Designing a minibinder against the crossover junction endodeoxyribonuclease RuvC

This site on RuvC from the Parcubacteria group posed a problem of mixed chemistry. Its largely helical surface set small and greasy side chains among charged ones, so a binder had to cover nonpolar patches without stranding a charge away from water.

Target sequence: MRILGIDPGIAIVGWGLVEVSGRTLRCIDYGTIKTSKESLKDERLKTIAFSLNLLLEKMKPDVIAVEQLFFAKNRKTAITVAEARGVILATSSGWGELTEITPLQVKQFIAFSGRANKLKVGQMVQKILKLKEMPRPDDAADALAIASCVAFYRNKIRL

Starting binder, 69 residues: QRRLRANAAERRRLIRMTKRYHRRYRRARRAGDRDAAELYRAYYRGEFLVLILAGGTRREIAALRRVLR

Backbone model:
């Protein structure tokens, strides 16, 4: 079973693909979709839609996990990311089982995985997925965490 | 692009999704939850853009705009 995690954004959208086989979890690939801050908002949203569609076509995930937004202190930034999230949800619909996960669920998963209080998300993801290097950038690491969290809650993996 | 071009069933799904988030926006607005209302409005605006990019017909787009008023 393949789970694609998506960390929504406008400038940077993180994505991470993991595979559950029996009770094991492995990283297949990860990365980002970047948009230019010099582009108009609608052009940035269009870039996200087309790039994500190509990614979905290549990856063919069984499950797509998208983190829900939590209001940040900057209302304007939260609204811009919410539009990108709408694009991500609509583009992802019909490619696999679309699942939403809260930032609290991801945080609880990270804490449950042991020394989460002292480890950054990237370090925890590196440990869980047995990666040689900590995944970069943070947006991709966060997307891998989202995918791993969904795998854990579906009771498919050992930590 | 062809993979964004949606068939009629896929366009109906996109329209249903957009309407669903518009209903969430309306509920949040009636409840006085301005933060949630603004987020749901942003969500359905993004979803509507995908319908346009996926080749929503002029009639589909016009009909959906009337609902989203």
């Amino acid at each position: 079973m393949r789970i694609l995690g998506i960390d929504p954004g406008i400038a940077i959208v993180g994505w991470g693909l993991v595979e559950v086989s029996g009770r094991t979890l492995r990283c297949i690939d990860y990365g980002t979709i970047k948009t230019s801050k010099e582009s108009l908002k609608d052009e940035r949203l269009k870039t996200i839609a087309f790039s994500l569609n190509l990614l979905l076509e290549k990856m063919k995930p069984d499950v797509i996990a998208v983190e829900q937004l939590f209001f940040a202190k900057n209302r304007k930034t939260a609204i811009t990311v919410a539009e990108a999230r709408g694009v991500i949800l609509a583009t992802s619909s019909g490619w696999g089982e679309l699942t939403e996960i809260t930032p609290l669920q991801v945080k609880q998963f990270i804490a449950f995985s042991g020394r989460a209080n002292k480890l950054k998300v990237g370090q925890m993801v590196q440990k869980i997925l047995k990666l040689k290097e900590m995944p970069r950038p943070d947006d991709a690491a966060d997307a891998l965490a989202i995918a791993s969290c969904v795998a854990f809650y579906r009771n498919k993996i050992r930590l | 692009q062809r993979r964004l071009r949606a068939n009629a069933a896929e366009r109906r799904r996109l329209i249903r999704m957009t309407k669903r988030y518009h209903r969430r926006y309306r509920r949040a607005r009636r409840a006085g939850d301005r933060d949630a209302a603004e987020l749901y409005r942003a969500y359905y605006r993004g979803e509507f853009l995908v319908l346009i990019l996926a080749g929503g017909t002029r009639r589909e787009i016009a009909a959906l705009r009337r609902v989203l008023r």

All structures and binding outcomes here were computed, and none was measured. Each design was made from, and compared with, the best one so far, called the baseline.

Design 1. The mutations were L to S at position 4 and L to F at position 39. The binder's loop residue L4 had rested on the target's A49, F50 and N53, and L39, in helix 2, on the target's F71. Together they were predicted to weaken the interaction greatly, and no reliable pose emerged. Lost nonpolar cover or crowding by the new ring could have been responsible.

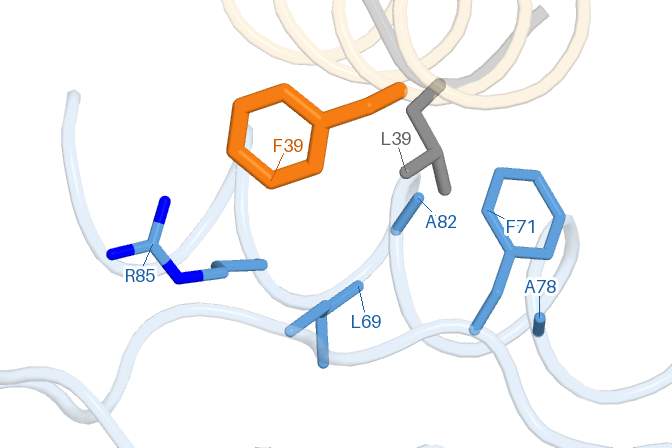
L39F overlaid on the baseline pose near target F71, A78 and A82, with the old side chain gray, the new one orange and target residues blue. The close-ups each come from a single predicted structure, whose polar contacts are dashed; the text goes by what most predictions agree on, which may be fewer bonds.

Design 2. D went to E at position 35 and V to I at position 50, both in helix 2. D35 had touched the target's F71 and formed a salt bridge with its R75, while V50 lay against target V87 and A90. The modelled variant bound far less tightly than the baseline. Its placement was uncertain, so neither added carbon could be singled out.

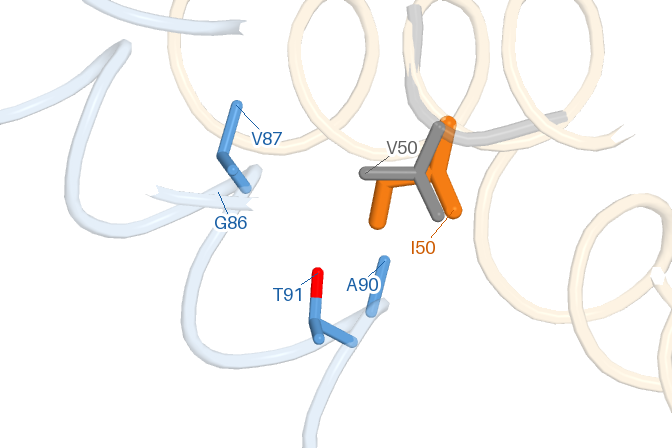
V50I overlaid on the baseline pose near target V87 and A90.

Design 3. The mutation was A to Y at position 42, where helix 2 met the target's A82 and E83. For this binder, it was predicted to hinder binding severely. No convincing complex formed, probably because a ring could not fit where a methyl group had sat.

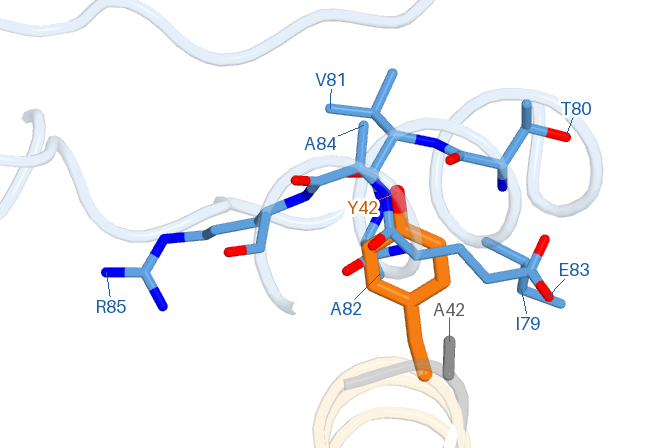
A42Y overlaid on the baseline pose near target I79, A82 and E83.

Design 4. D to A at position 35 removed the carboxylate paired with the target's R75. After this mutation, the binder was expected to bind much more loosely. It had no dependable pose, suggesting that the salt bridge helped to anchor helix 2.

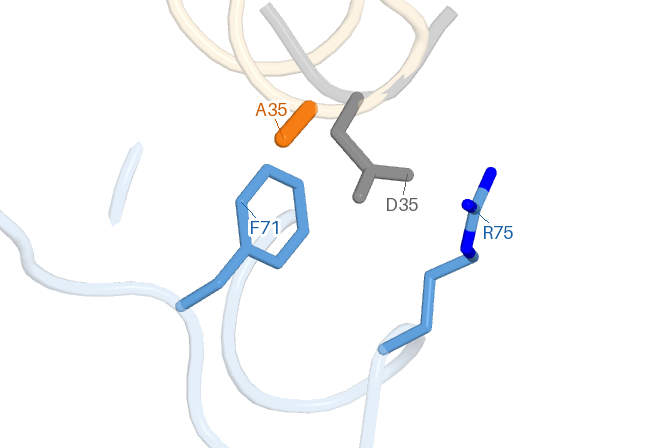
D35A overlaid on the baseline pose beside target F71 and R75.

Design 5. A became N at position 42 and R became G at position 45. A42 had touched target A82 and E83, while R45 paired with E83 but lay near the target's positive K41. Put simply, the modelled binder stuck far less tightly. It found no clear placement, perhaps because asparagine was cramped or glycine loosened the helix.

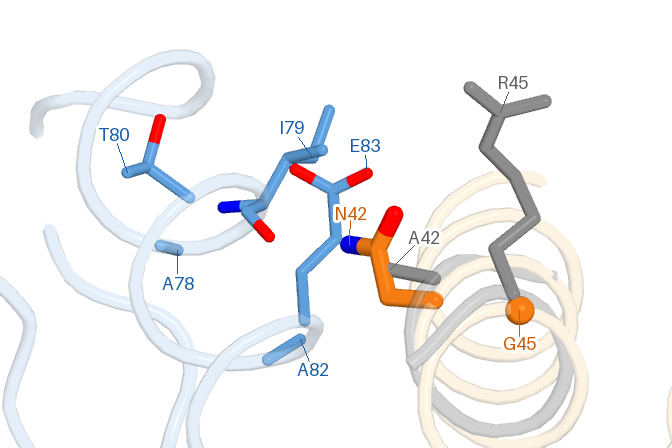
A42N and R45G overlaid on the baseline pose near target A82 and E83.

Design 6. The mutations were L to I at position 39, which had touched target F71, and R to K at position 45, the partner of target E83. The pair improved predicted binding and became the baseline. I39 reached the target's F71, A78, I79 and A82. K45 stayed near K41 but lacked the salt bridge, and the binder's Y21 lost its hydrogen bond to target E100. Broader nonpolar packing may have offset those losses, but neither mutation could claim the gain alone.

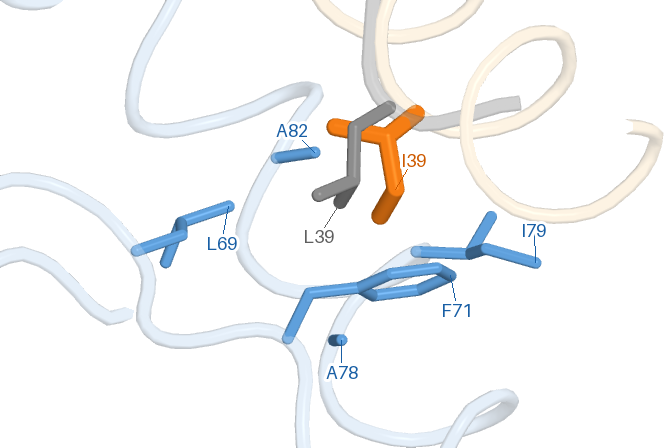
L39I among target F71, A78, I79 and A82.

Design 7. D went to E at position 35 and E to A at position 38. D35 had paired with the target's R75, and E38 had leaned on its I79. The combination sharply weakened the predicted interaction and left no trustworthy pose. Both designs containing E35 had now fared badly, hinting that the acid's reach mattered, although each carried a second mutation.

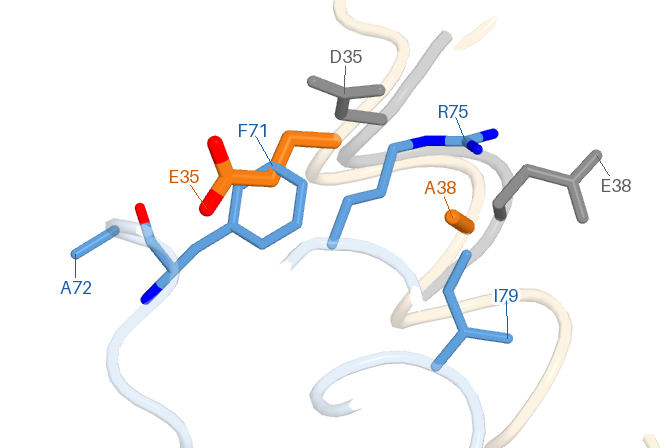
D35E and E38A overlaid on the baseline pose near target R75 and I79.

Design 8. The mutation was E to Q at position 47, in helix 2 over the target's G86 and A90. Taken alone, it was predicted to tighten binding, and it joined I39 and K45 in the baseline. Q47 touched the same residues, while the binder's M17 lost contact with target S93. The contacts did not explain the gain, but a neutral amide probably cost less to bury against this uncharged patch.

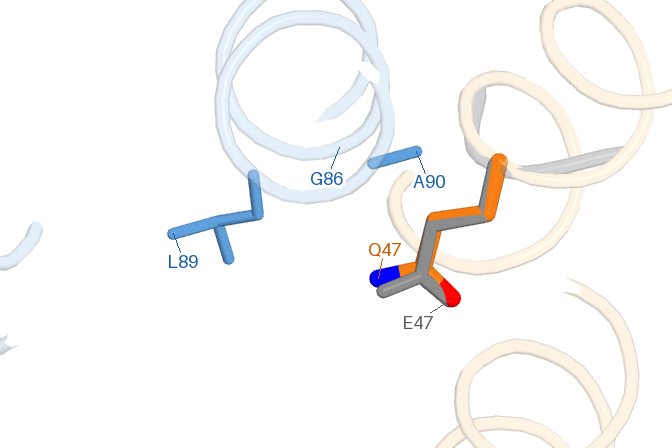
E47Q beside target G86, L89 and A90.

Design 9. R became M at position 13, in helix 1, and G became A at position 46, in helix 2. R13 had grazed target S93 and G94, and G46 had only brushed E83, G86 and V87. For this binder, the pair strongly hindered computed binding. M13 settled against S93 and G94, and A46 against E83 and G86, but the binder's A42 left target I79. The added methyl may have wedged the helices apart, though M13 could also have contributed.

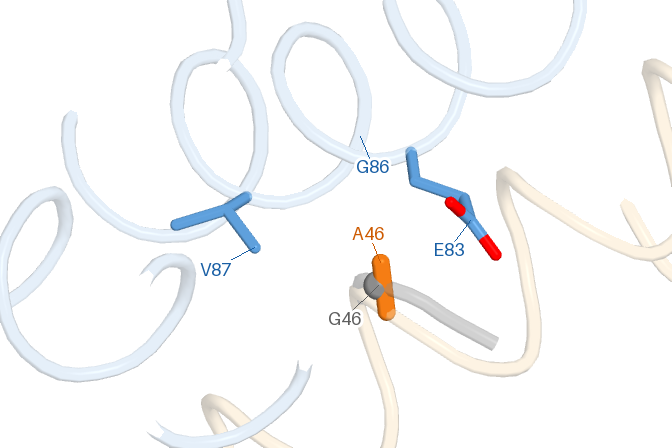
G46A facing target E83, G86 and V87.

Design 10. The mutation was E to Y at position 38, which had rested on target I79. Afterwards, the binder was expected to bind more loosely. Y38 touched both R75 and I79, while the binder's R2 lost target F50. An acid may have suited the surroundings of the positive R75 better than a ring did.

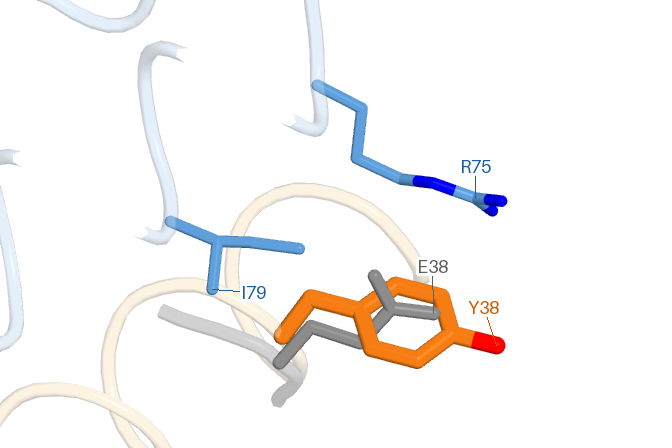
E38Y beside target R75 and I79.

Design 11. I went to A at position 39 and Q to M at position 47. I39 had covered target F71, A78, I79 and A82, and Q47 had covered G86 and A90. Put simply, the modelled binder stuck about as before, and the baseline stayed. A39 kept only F71, while M47 added L89, and target I79 traded the binder's A42 for D35. Either the effects cancelled or both positions were tolerant.

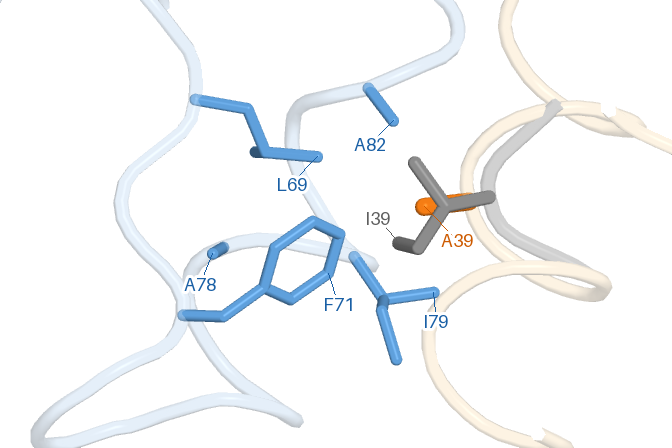
I39A near target F71, A78, I79 and A82.

Design 12. The mutations were I to L at position 39, on the target's F71 patch, and V to A at position 50, against target V87 and A90. Together they badly impaired predicted binding. L39 retained F71, I79 and A82, whereas A50 scarcely reached V87, A90 and T91. The thinner packing at position 50 looked the likelier cause.

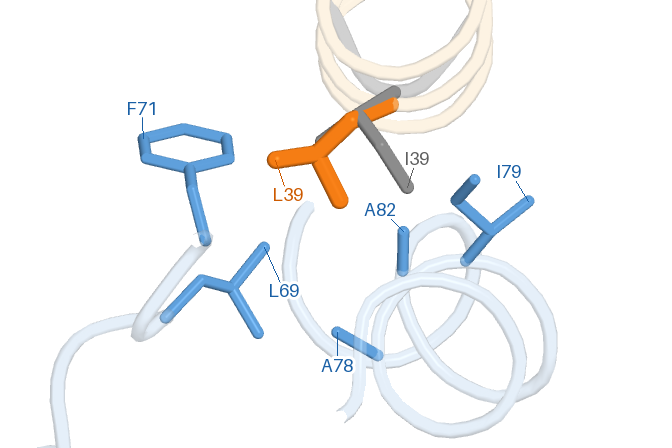
I39L among target F71, I79 and A82.

Design 13. V to A at position 50 came by itself, shortening the side chain that met target V87 and A90. It greatly weakened the predicted interaction, enough to account for the previous result. A50 again made only glancing contact, and the binder's R2, L4 and A42 lost target F50, A49 and I79, respectively. Valine's two methyl groups apparently filled a space that helped seat the whole binder.

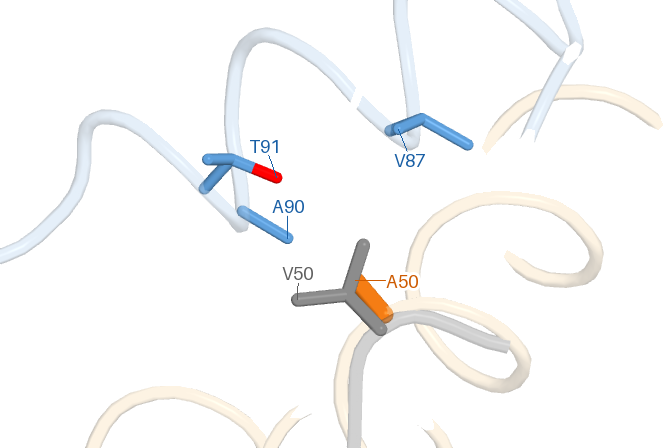
V50A facing target V87, A90 and T91.

Design 14. R became I at loop position 3 and Y became F at position 43 in helix 2. R3 had skimmed target F50, while Y43 lay against L69, A82, R85 and L89 and hydrogen-bonded to R85. This variant was modelled as binding less tightly than the baseline. I3 made no lasting contact, and F43 lost L89 and the hydrogen bond, although the binder's R13 gained target G94. The missing hydroxyl was a plausible cause, but was not tested alone.

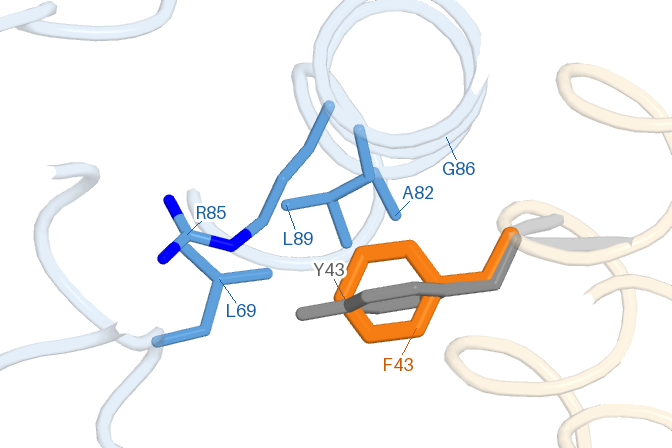
Y43F among target L69, A82, R85 and L89.

Design 15. L went to Y at position 4 and G to H at position 46. L4 had covered target A49, F50 and N53, and G46 had lightly touched E83, G86 and V87. For this binder, the pair was predicted to hinder binding severely, with no credible pose. As in design 9, a side chain at position 46 may have lacked room, though Y4 could have shared the blame.

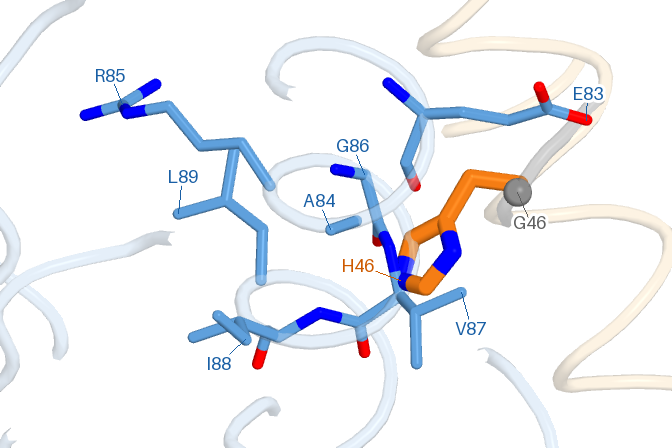
G46H overlaid on the baseline pose near target E83, G86 and V87.

Design 16. The sole mutation was I to L at position 39, which had touched target F71, A78, I79 and A82. After it, the binder was expected to bind much as before, and I39 was kept. L39 touched only F71, which the binder's D35 now also reached. Isoleucine's wider contacts therefore seemed dispensable here, cautioning against crediting them for design 6.

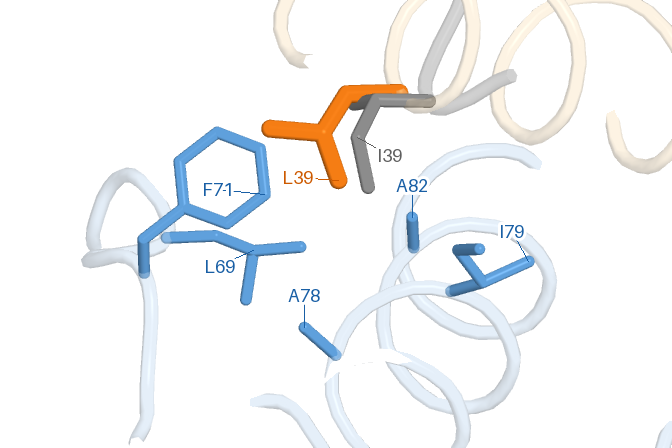
I39L near target F71, A78, I79 and A82.

Design 17. The mutation was R to Q at loop position 2, which had lain on target F50. Put simply, the modelled binder stuck about as tightly, and the baseline stood. Q2 kept the contact, suggesting that it did not require a positive charge.

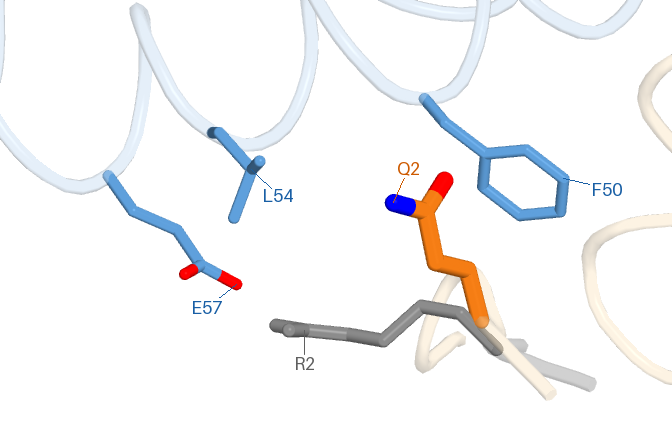
R2Q near target F50, L54 and E57.

The best overall was design 8, carrying L to I at position 39, R to K at position 45 and E to Q at position 47. It had a confidently modelled interface and far better predicted binding than the starting binder.

Final sequence: QRRLRANAAERRRLIRMTKRYHRRYRRARRAGDRDAAEIYRAYYKGQFLVLILAGGTRREIAALRRVLR

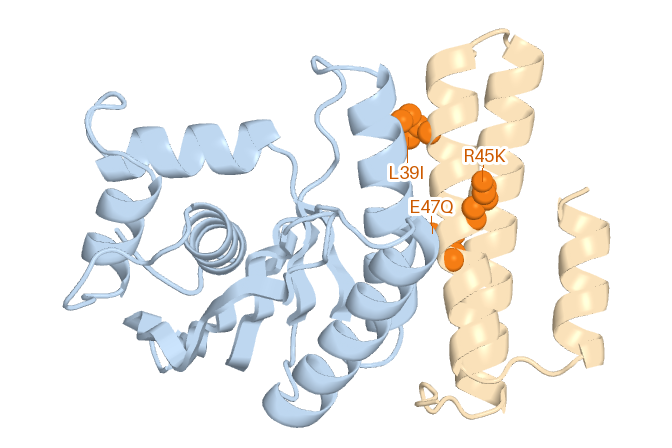
The final complex, with the target pale blue, the binder pale orange and the mutated side chains as orange spheres.

The predictions favored a binder whose second helix lay close against the target. The clearest preferences were aspartate at position 35 for the target's R75, a small residue at 42 against A82 and E83, valine at 50 against V87 and A90, and a neutral side chain at 47 over G86 and A90. Glutamate was preferred to tyrosine at 38. Evidence from paired mutations also supported L4 on the target's F50 patch, Y43 with its hydrogen bond to R85, glycine at 46 and lysine at 45. Position 39 accepted either leucine or isoleucine, and position 2 arginine or glutamine. The changes to avoid were removing the acid at 35, shrinking 50, restoring the negative charge at 47, and adding bulk at 42 or, probably, 46.